# Substitutions in a minibinder against a DUF503 protein

The target is a DUF503 domain-containing protein from Chloroflexota.

Target sequence: MAIGLLTLHLSIPDCHSLKQKRSRVQPIIARLHREFNIAAAETGRLDQHEEALIQCAALSTNNGEVQAFLQKVVDFTASHWPDIEILQYRIECV

Starting minibinder: MSERERRYEEFAEALYRLLAGGSEEAEEEVMRAWRNLTPEERERFERVVRIVFEANGRRFRRSQ

Structure prediction before any mutation:
Amino acid sequence: MAIGLLTLHLSIPDCHSLKQKRSRVQPIIARLHREFNIAAAETGRLDQHEEALIQCAALSTNNGEVQAFLQKVVDFTASHWPDIEILQYRIECV
Amino acid sequence: MSERERRYEEFAEALYRLLAGGSEEAEEEVMRAWRNLTPEERERFERVVRIVFEANGRRFRRSQ
Repeated sequence: MAIGLLTLHLSIPDCHSLKQKRSRVQPIIARLHREFNIAAAETGRLDQHEEALIQCAALSTNNGEVQAFLQKVVDFTASHWPDIEILQYRIECV
Repeated sequence: MSERERRYEEFAEALYRLLAGGSEEAEEEVMRAWRNLTPEERERFERVVRIVFEANGRRFRRSQ
């Protein structure tokens, strides 16, 4: 069993309040949980309305599978919210 | 299999069951496996366990 951690650093353009940010970010978190059955939460930049830090945790049989799985999560996020930009991301085997 | 590998596998399997089911029993299994980790291992995995608990609507208390 291998544990993977994905960190997504997102830019949320045209976002003017923390309330508006939550309404933009929460659907992303909910969709990732539903689509991939992974743990996902906003864990950083909580006081910034134009950025979010989302972390996802996944488990699979080995490091290679968990890395490939988390790369699919990155690609899905990029394709399903074109108005949100991934500034950078990091996949770690923990 | 080394003791480190055994602790890792037990902890990872408990996390997997919590992620899949979200039951009180699964949460208790994670906390038992967590307490069996070394202090270094707990530092290593704290962020992951917090994410999994938060995703399941549960509060993580590192000193349980």

All structures and effects described here are computed predictions, not measurements.

## Helices 1 and 3 around target A39

The first variant carries L19->W and I51->Y. Binder L19, in helix 1, rests on target I38 and A39, while I51, in helix 3, meets target A39, A40 and Q55. It ranks far worse than the start and cannot be placed reliably on the target. One or both aromatic rings may be too bulky here.

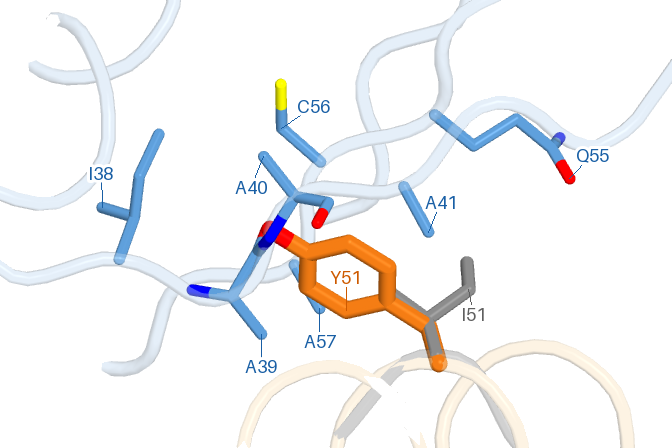
I51->Y laid onto the earlier pose, with the old side chain gray, the new one orange, and target residues including A39, A40 and Q55 blue. Dashes in these pictures mark polar contacts in a single prediction; the description keeps to bonds found in a majority of the models.

L15->F and L19->I alter a leucine that grazes target I3 and L59 and the one on target I38 and A39. Computed binding is about level, so the starting design stays. F15 reaches target A39, A57 and L59, and I19 adds contacts with target N37 and H33. Binder Y8 and A12 lose their packing on target I3, which may cancel these gains.

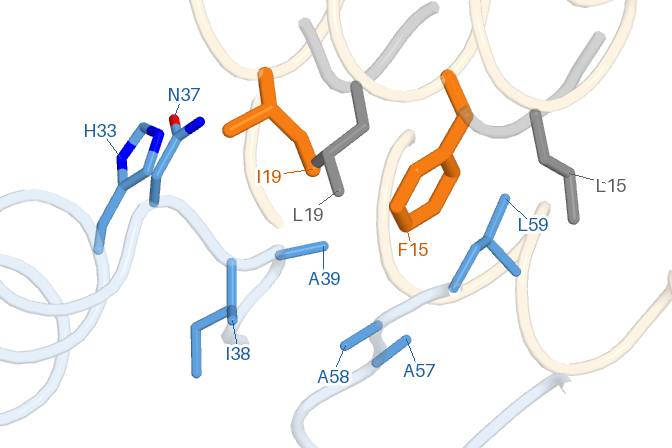
L19->I and L15->F beside target H33, N37, I38, A39, A57 and L59.

L19->M comes with E54->S, which shortens a glutamate lying against target A41. The variant ranks better and becomes the best design so far. M19 keeps the leucine's contacts with target I38 and A39 and extends to L59, whereas S54 hardly reaches target A41. Flexible methionine plausibly fits this hydrophobic patch better, although the two substitutions are not tested separately.

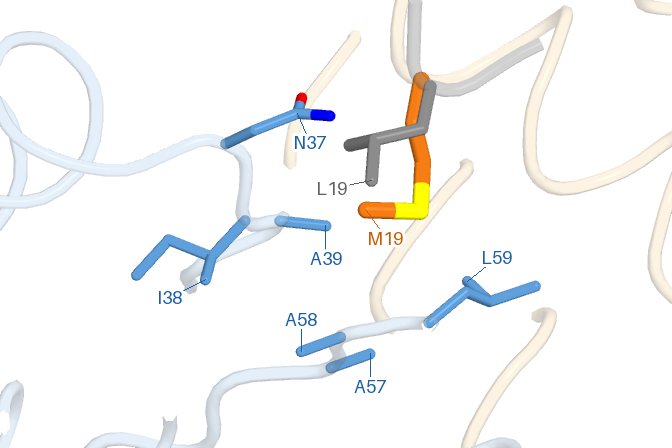
L19->M beside target I38, A39 and L59.

The next variant combines Y8->H, F45->Y, I51->S and A55->W. Binder Y8 contacts target M1 and I3, F45 contacts target I3 and V94, and I51 and A55 share target A39, with I51 also on target Q55. The predicted loss is large, and no dependable binding mode emerges. Serine may give up needed nonpolar surface, or tryptophan may crowd the alanine's site.

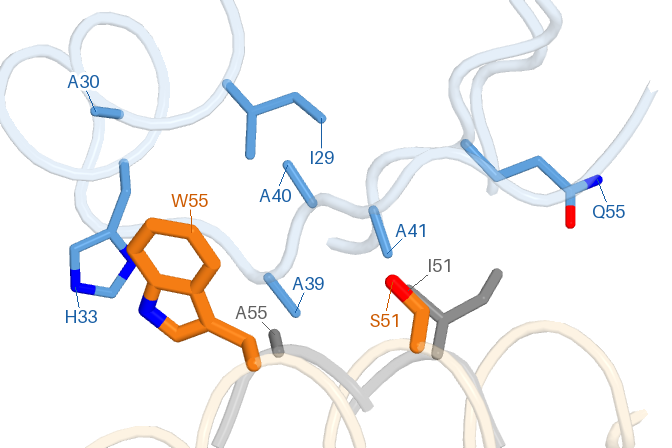
A55->W and I51->S near target H33, A39, A41 and Q55.

A12->L, I51->T, V52->L and A55->V change an alanine that skims target M1, I3 and L59, along with three residues gathered on target A39. Computed binding drops sharply, leaving the binder's position uncertain. Three side chains grow and the fourth becomes polar, so crowding and weaker hydrophobic packing are both possible causes.

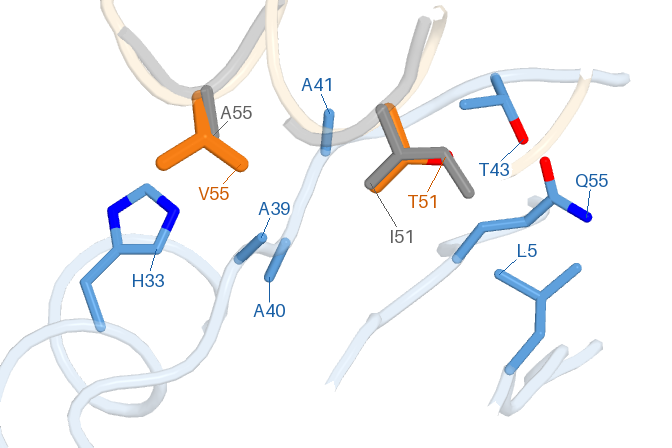
I51->T and A55->V near target A39, A40, A41 and Q55.

## The target's N-terminus and neighboring strands

A12->S and L15->F replace two residues in only glancing contact with target M1, I3 and L59, the leucine reaching just the latter two. The variant ranks far worse. S12 remains peripheral and F15 settles on target I3 and A57, while binder M19 loses target L59 and binder Y8 loses target I3. Since F15 is tolerated alongside I19, its effect may depend on its neighbors, but the contacts do not explain so large a loss.

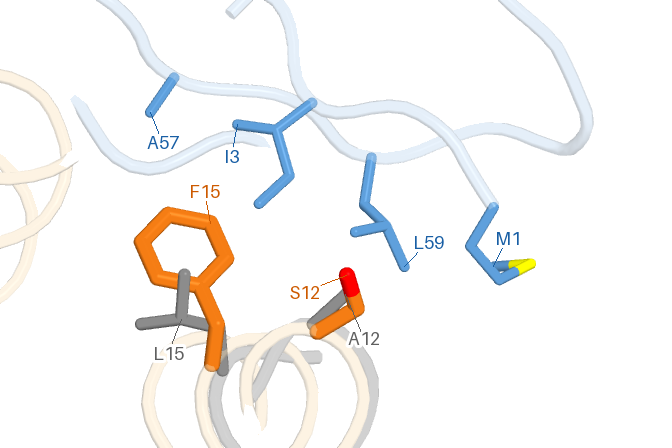
L15->F and A12->S beside target M1, I3, A57 and L59.

Y8->H replaces a tyrosine that lies on target M1 and I3 and hydrogen-bonds to the M1 backbone, and S54->L replaces the serine at the fringe of target A41. Predicted affinity increases, and both substitutions are carried forward. H8 keeps the hydrogen bond without the packing, L54 sits against target A41, and binder E13 now touches target M1. Restored nonpolar contact at 54 is a likely contributor, though H8 may share the credit.

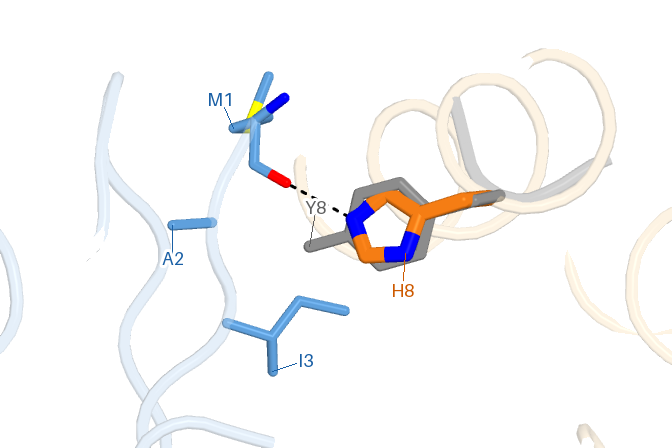
Y8->H beside target M1, A2 and I3.

E13->Y and F45->W enlarge the glutamate on target M1 and the phenylalanine spanning target I3 and V94. The pair is expected to hurt badly, and it yields no trustworthy arrangement of the complex. The space where the target's two ends meet may not accommodate the larger tryptophan ring, although Y13 could also be responsible.

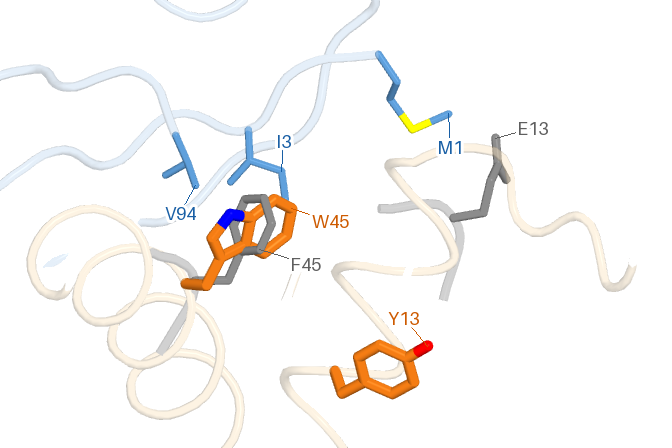
F45->W and E13->Y near target M1, I3 and V94.

With E9->S and A12->S, serines replace a glutamate hydrogen-bonded to the target M1 backbone and an alanine now resting on target I3. The ranking is essentially unchanged, and neither is kept. S9 has no lasting contact, but S12 touches target M1 and bonds to its backbone, so one hydrogen bond may stand in for the other.

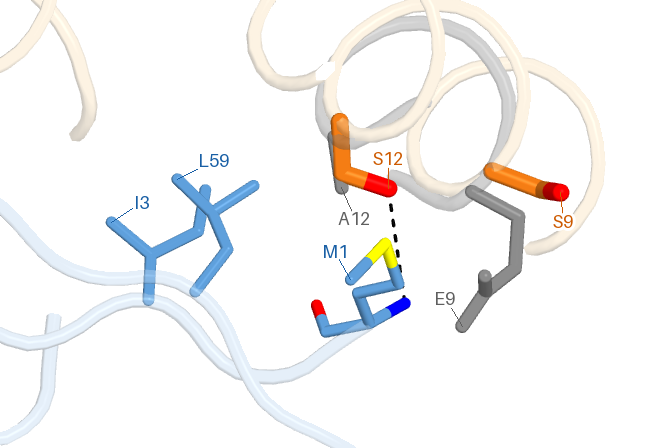
A12->S and E9->S beside target M1, I3 and L59.

Another variant brings E13->W, Y16->M, V48->I and A55->W. Beforehand, E13 touches target M1, Y16 target M1 and L59, V48 target I3 and V94, and A55 target A39. Predicted affinity decreases. Yet all these contacts persist, I48 adds target L5 and A57, and W55 leans on and hydrogen-bonds to target H33. The contacts do not account for the loss, a reminder that a broader interface need not rank better.

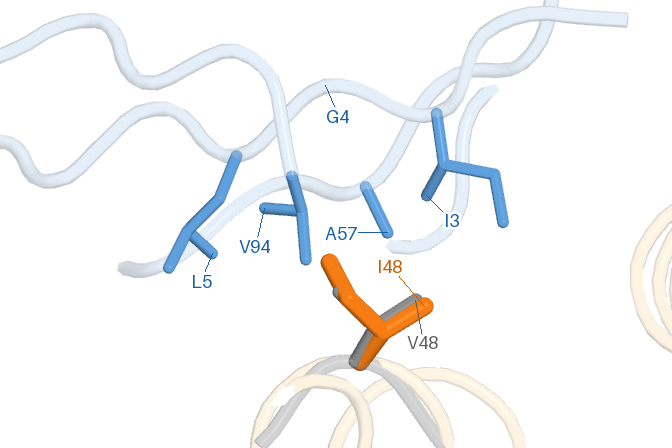
V48->I among target I3, L5, A57 and V94.

E9->R and E13->Q remove two negative charges near target M1, where E9 bonds to the backbone and E13 lies alongside. Computed binding holds about steady, and the best design so far stands. Neither new residue stays in contact with the target, and binder Y16 also leaves target M1. This suggests that these particular contacts contribute little.

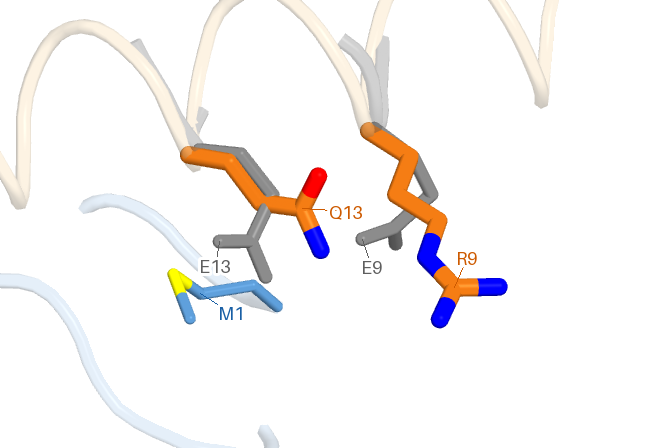
E13->Q and E9->R beside target M1.

E9->K, F11->Y, A12->I and R44->Y involve both ends of the target chain. Binder E9 and R44 bond to the backbones of target M1 and V94, respectively, while A12 and, faintly, F11 touch target I3. The result is a large predicted loss. K9 and Y44 keep contact without the hydrogen bonds, Y11 disengages, and I12 presses on target M1, I3 and L59. Binder H8, V48 and V52 also lose contacts, perhaps because the branched isoleucine pushes the helices out of position.

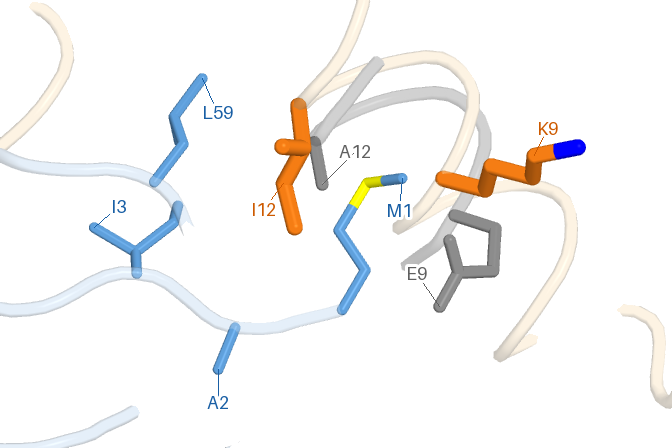
A12->I and E9->K beside target M1, I3 and L59.

A12->W, Y16->I, M19->V and V52->W redistribute bulk across the binding face. The original residues meet target I3, M1 and L59 through positions 12 and 16, and the region around target A39 through 19 and 52. This variant ranks far worse and has no convincing placement. Tryptophans probably overfill sites that hold alanine and valine, and the shorter residues at 16 and 19 may add to the cost.

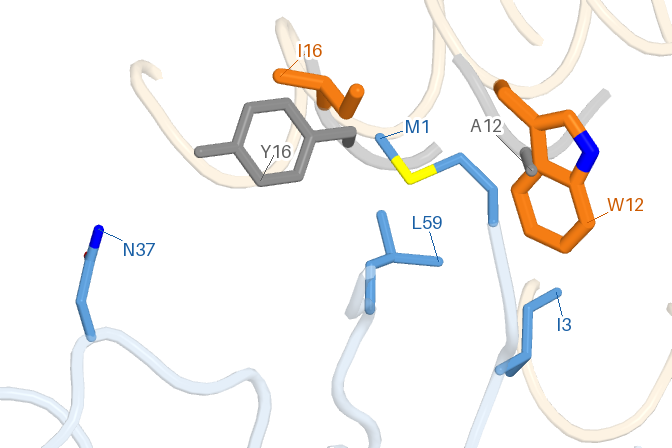
A12->W and Y16->I near target M1, I3, N37 and L59.

## The sheet around target Q55 and L59

E13->R, F45->Y, R47->T and I51->V are introduced together. E13 touches target M1, F45 target I3 and V94, and I51 target A39 and Q55, while R47 forms a salt bridge with target E92. Predicted affinity is about the same, and the set is not retained. R13 loses contact and Y45 keeps only target V94, but T47 finds target L5 and V51 adds target C56. The salt bridge seems dispensable, or else the new packing compensates for it.

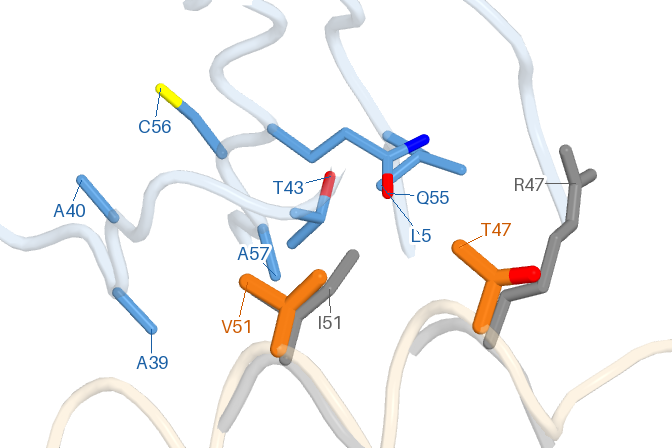
I51->V and R47->T beside target L5, A39, Q55 and C56.

A20->Q, R47->E, I51->V and S63->N change the arginine paired with target E92, the isoleucine on target A39 and Q55, and two residues without stable contacts. Computed binding goes up, and all four enter the best design so far. Q20 hydrogen-bonds to target N37, E47 lies on target L5 and Q55 and bonds to the latter, V51 meets target Q55 and C56, and N63 stays free. The new hydrogen bonds may outweigh both the like charges of binder E47 and target E92 and the loss of binder R44's bond to target V94. No single substitution can be credited.

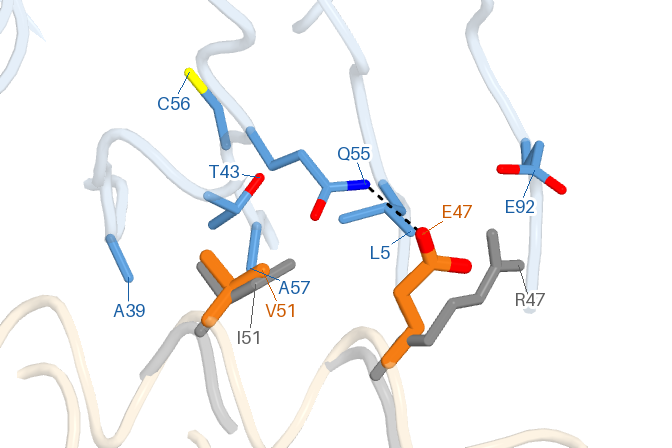
I51->V and R47->E beside target L5, Q55, C56 and E92.

E9->H, M19->A, F45->M and A55->G follow. E9 bonds to target M1, M19 covers target I38, A39 and L59, F45 spans target I3 and V94, and A55 rests on target A39. Predicted affinity falls steeply. M45 preserves its partners, but A19 loses contact, and H9 and G55 only brush the target. Uncovering the patch around target A39 is a likely cause, and glycine may also destabilize helix 3.

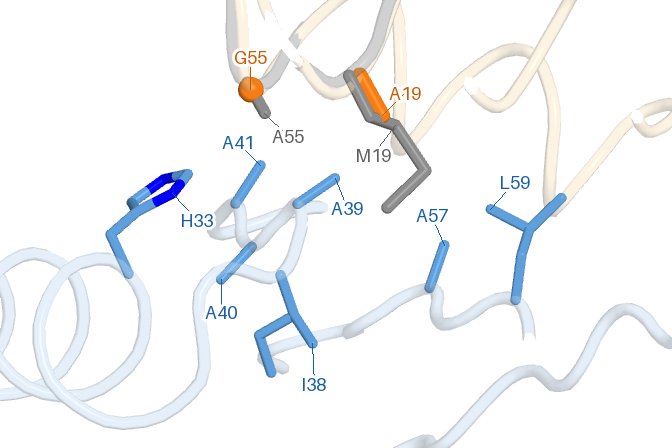
M19->A and A55->G near target I38, A39, A40, A41 and L59.

Y16->L replaces the tyrosine on target M1 and L59, and R62->P alters a loop residue with no regular target partner. There is no clear predicted gain or loss, so neither is adopted. L16 retains only target M1, P62 stays off the target, and binder Q20 loses its bond to target N37. New packing of binder E9 and A12 on target M1 may make up the difference.

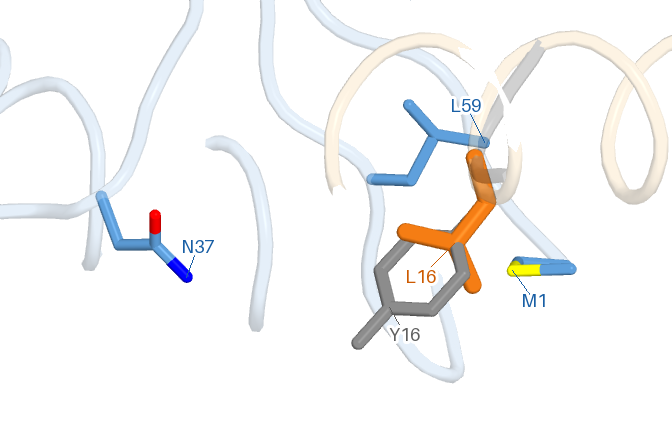
Y16->L beside target M1, N37 and L59.

## The interface as a whole

The best design overall carries Y8->H, L19->M, A20->Q, R47->E, I51->V, E54->L and S63->N, and it ranks far better than the start.

Final sequence: MSERERRHEEFAEALYRLMQGGSEEAEEEVMRAWRNLTPEERERFEEVVRVVFLANGRRFRRNQ

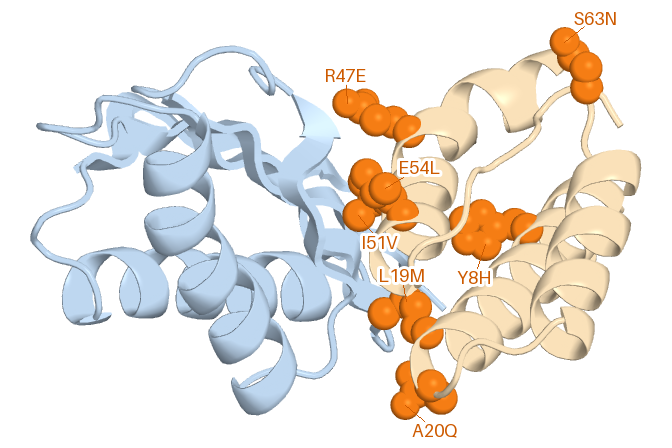
The final complex, with the target pale blue, the binder pale orange, and side chains that differ from the start as orange spheres.

The predictions favor a closely fitted, mostly nonpolar face of helices 1 and 3 against the target's strands. Binder position 19 suits a medium-sized hydrophobic residue, with methionine reaching target I38, A39 and L59. Binder F11, A12, L15, F45 and V48 surround target I3. Further along helix 3, the preference is for valine or isoleucine at 51 on target Q55, compact V52 and A55 on target A39, and leucine at 54 on target A41.

At the rim, the favored design hydrogen-bonds through H8 to the target M1 backbone, Q20 to target N37, and E47 to target Q55. Binder positions 9 and 13 accept several polar residues, 16 tolerates leucine, and the salt bridge to target E92 appears optional.

The predictions argue against enlarging binder positions 12, 52 or 55, placing tryptophan at 19 or 45, shrinking 19 to valine or alanine, and making 51 polar or aromatic. Because every variant combines substitutions, these preferences remain inferences from groups of changes.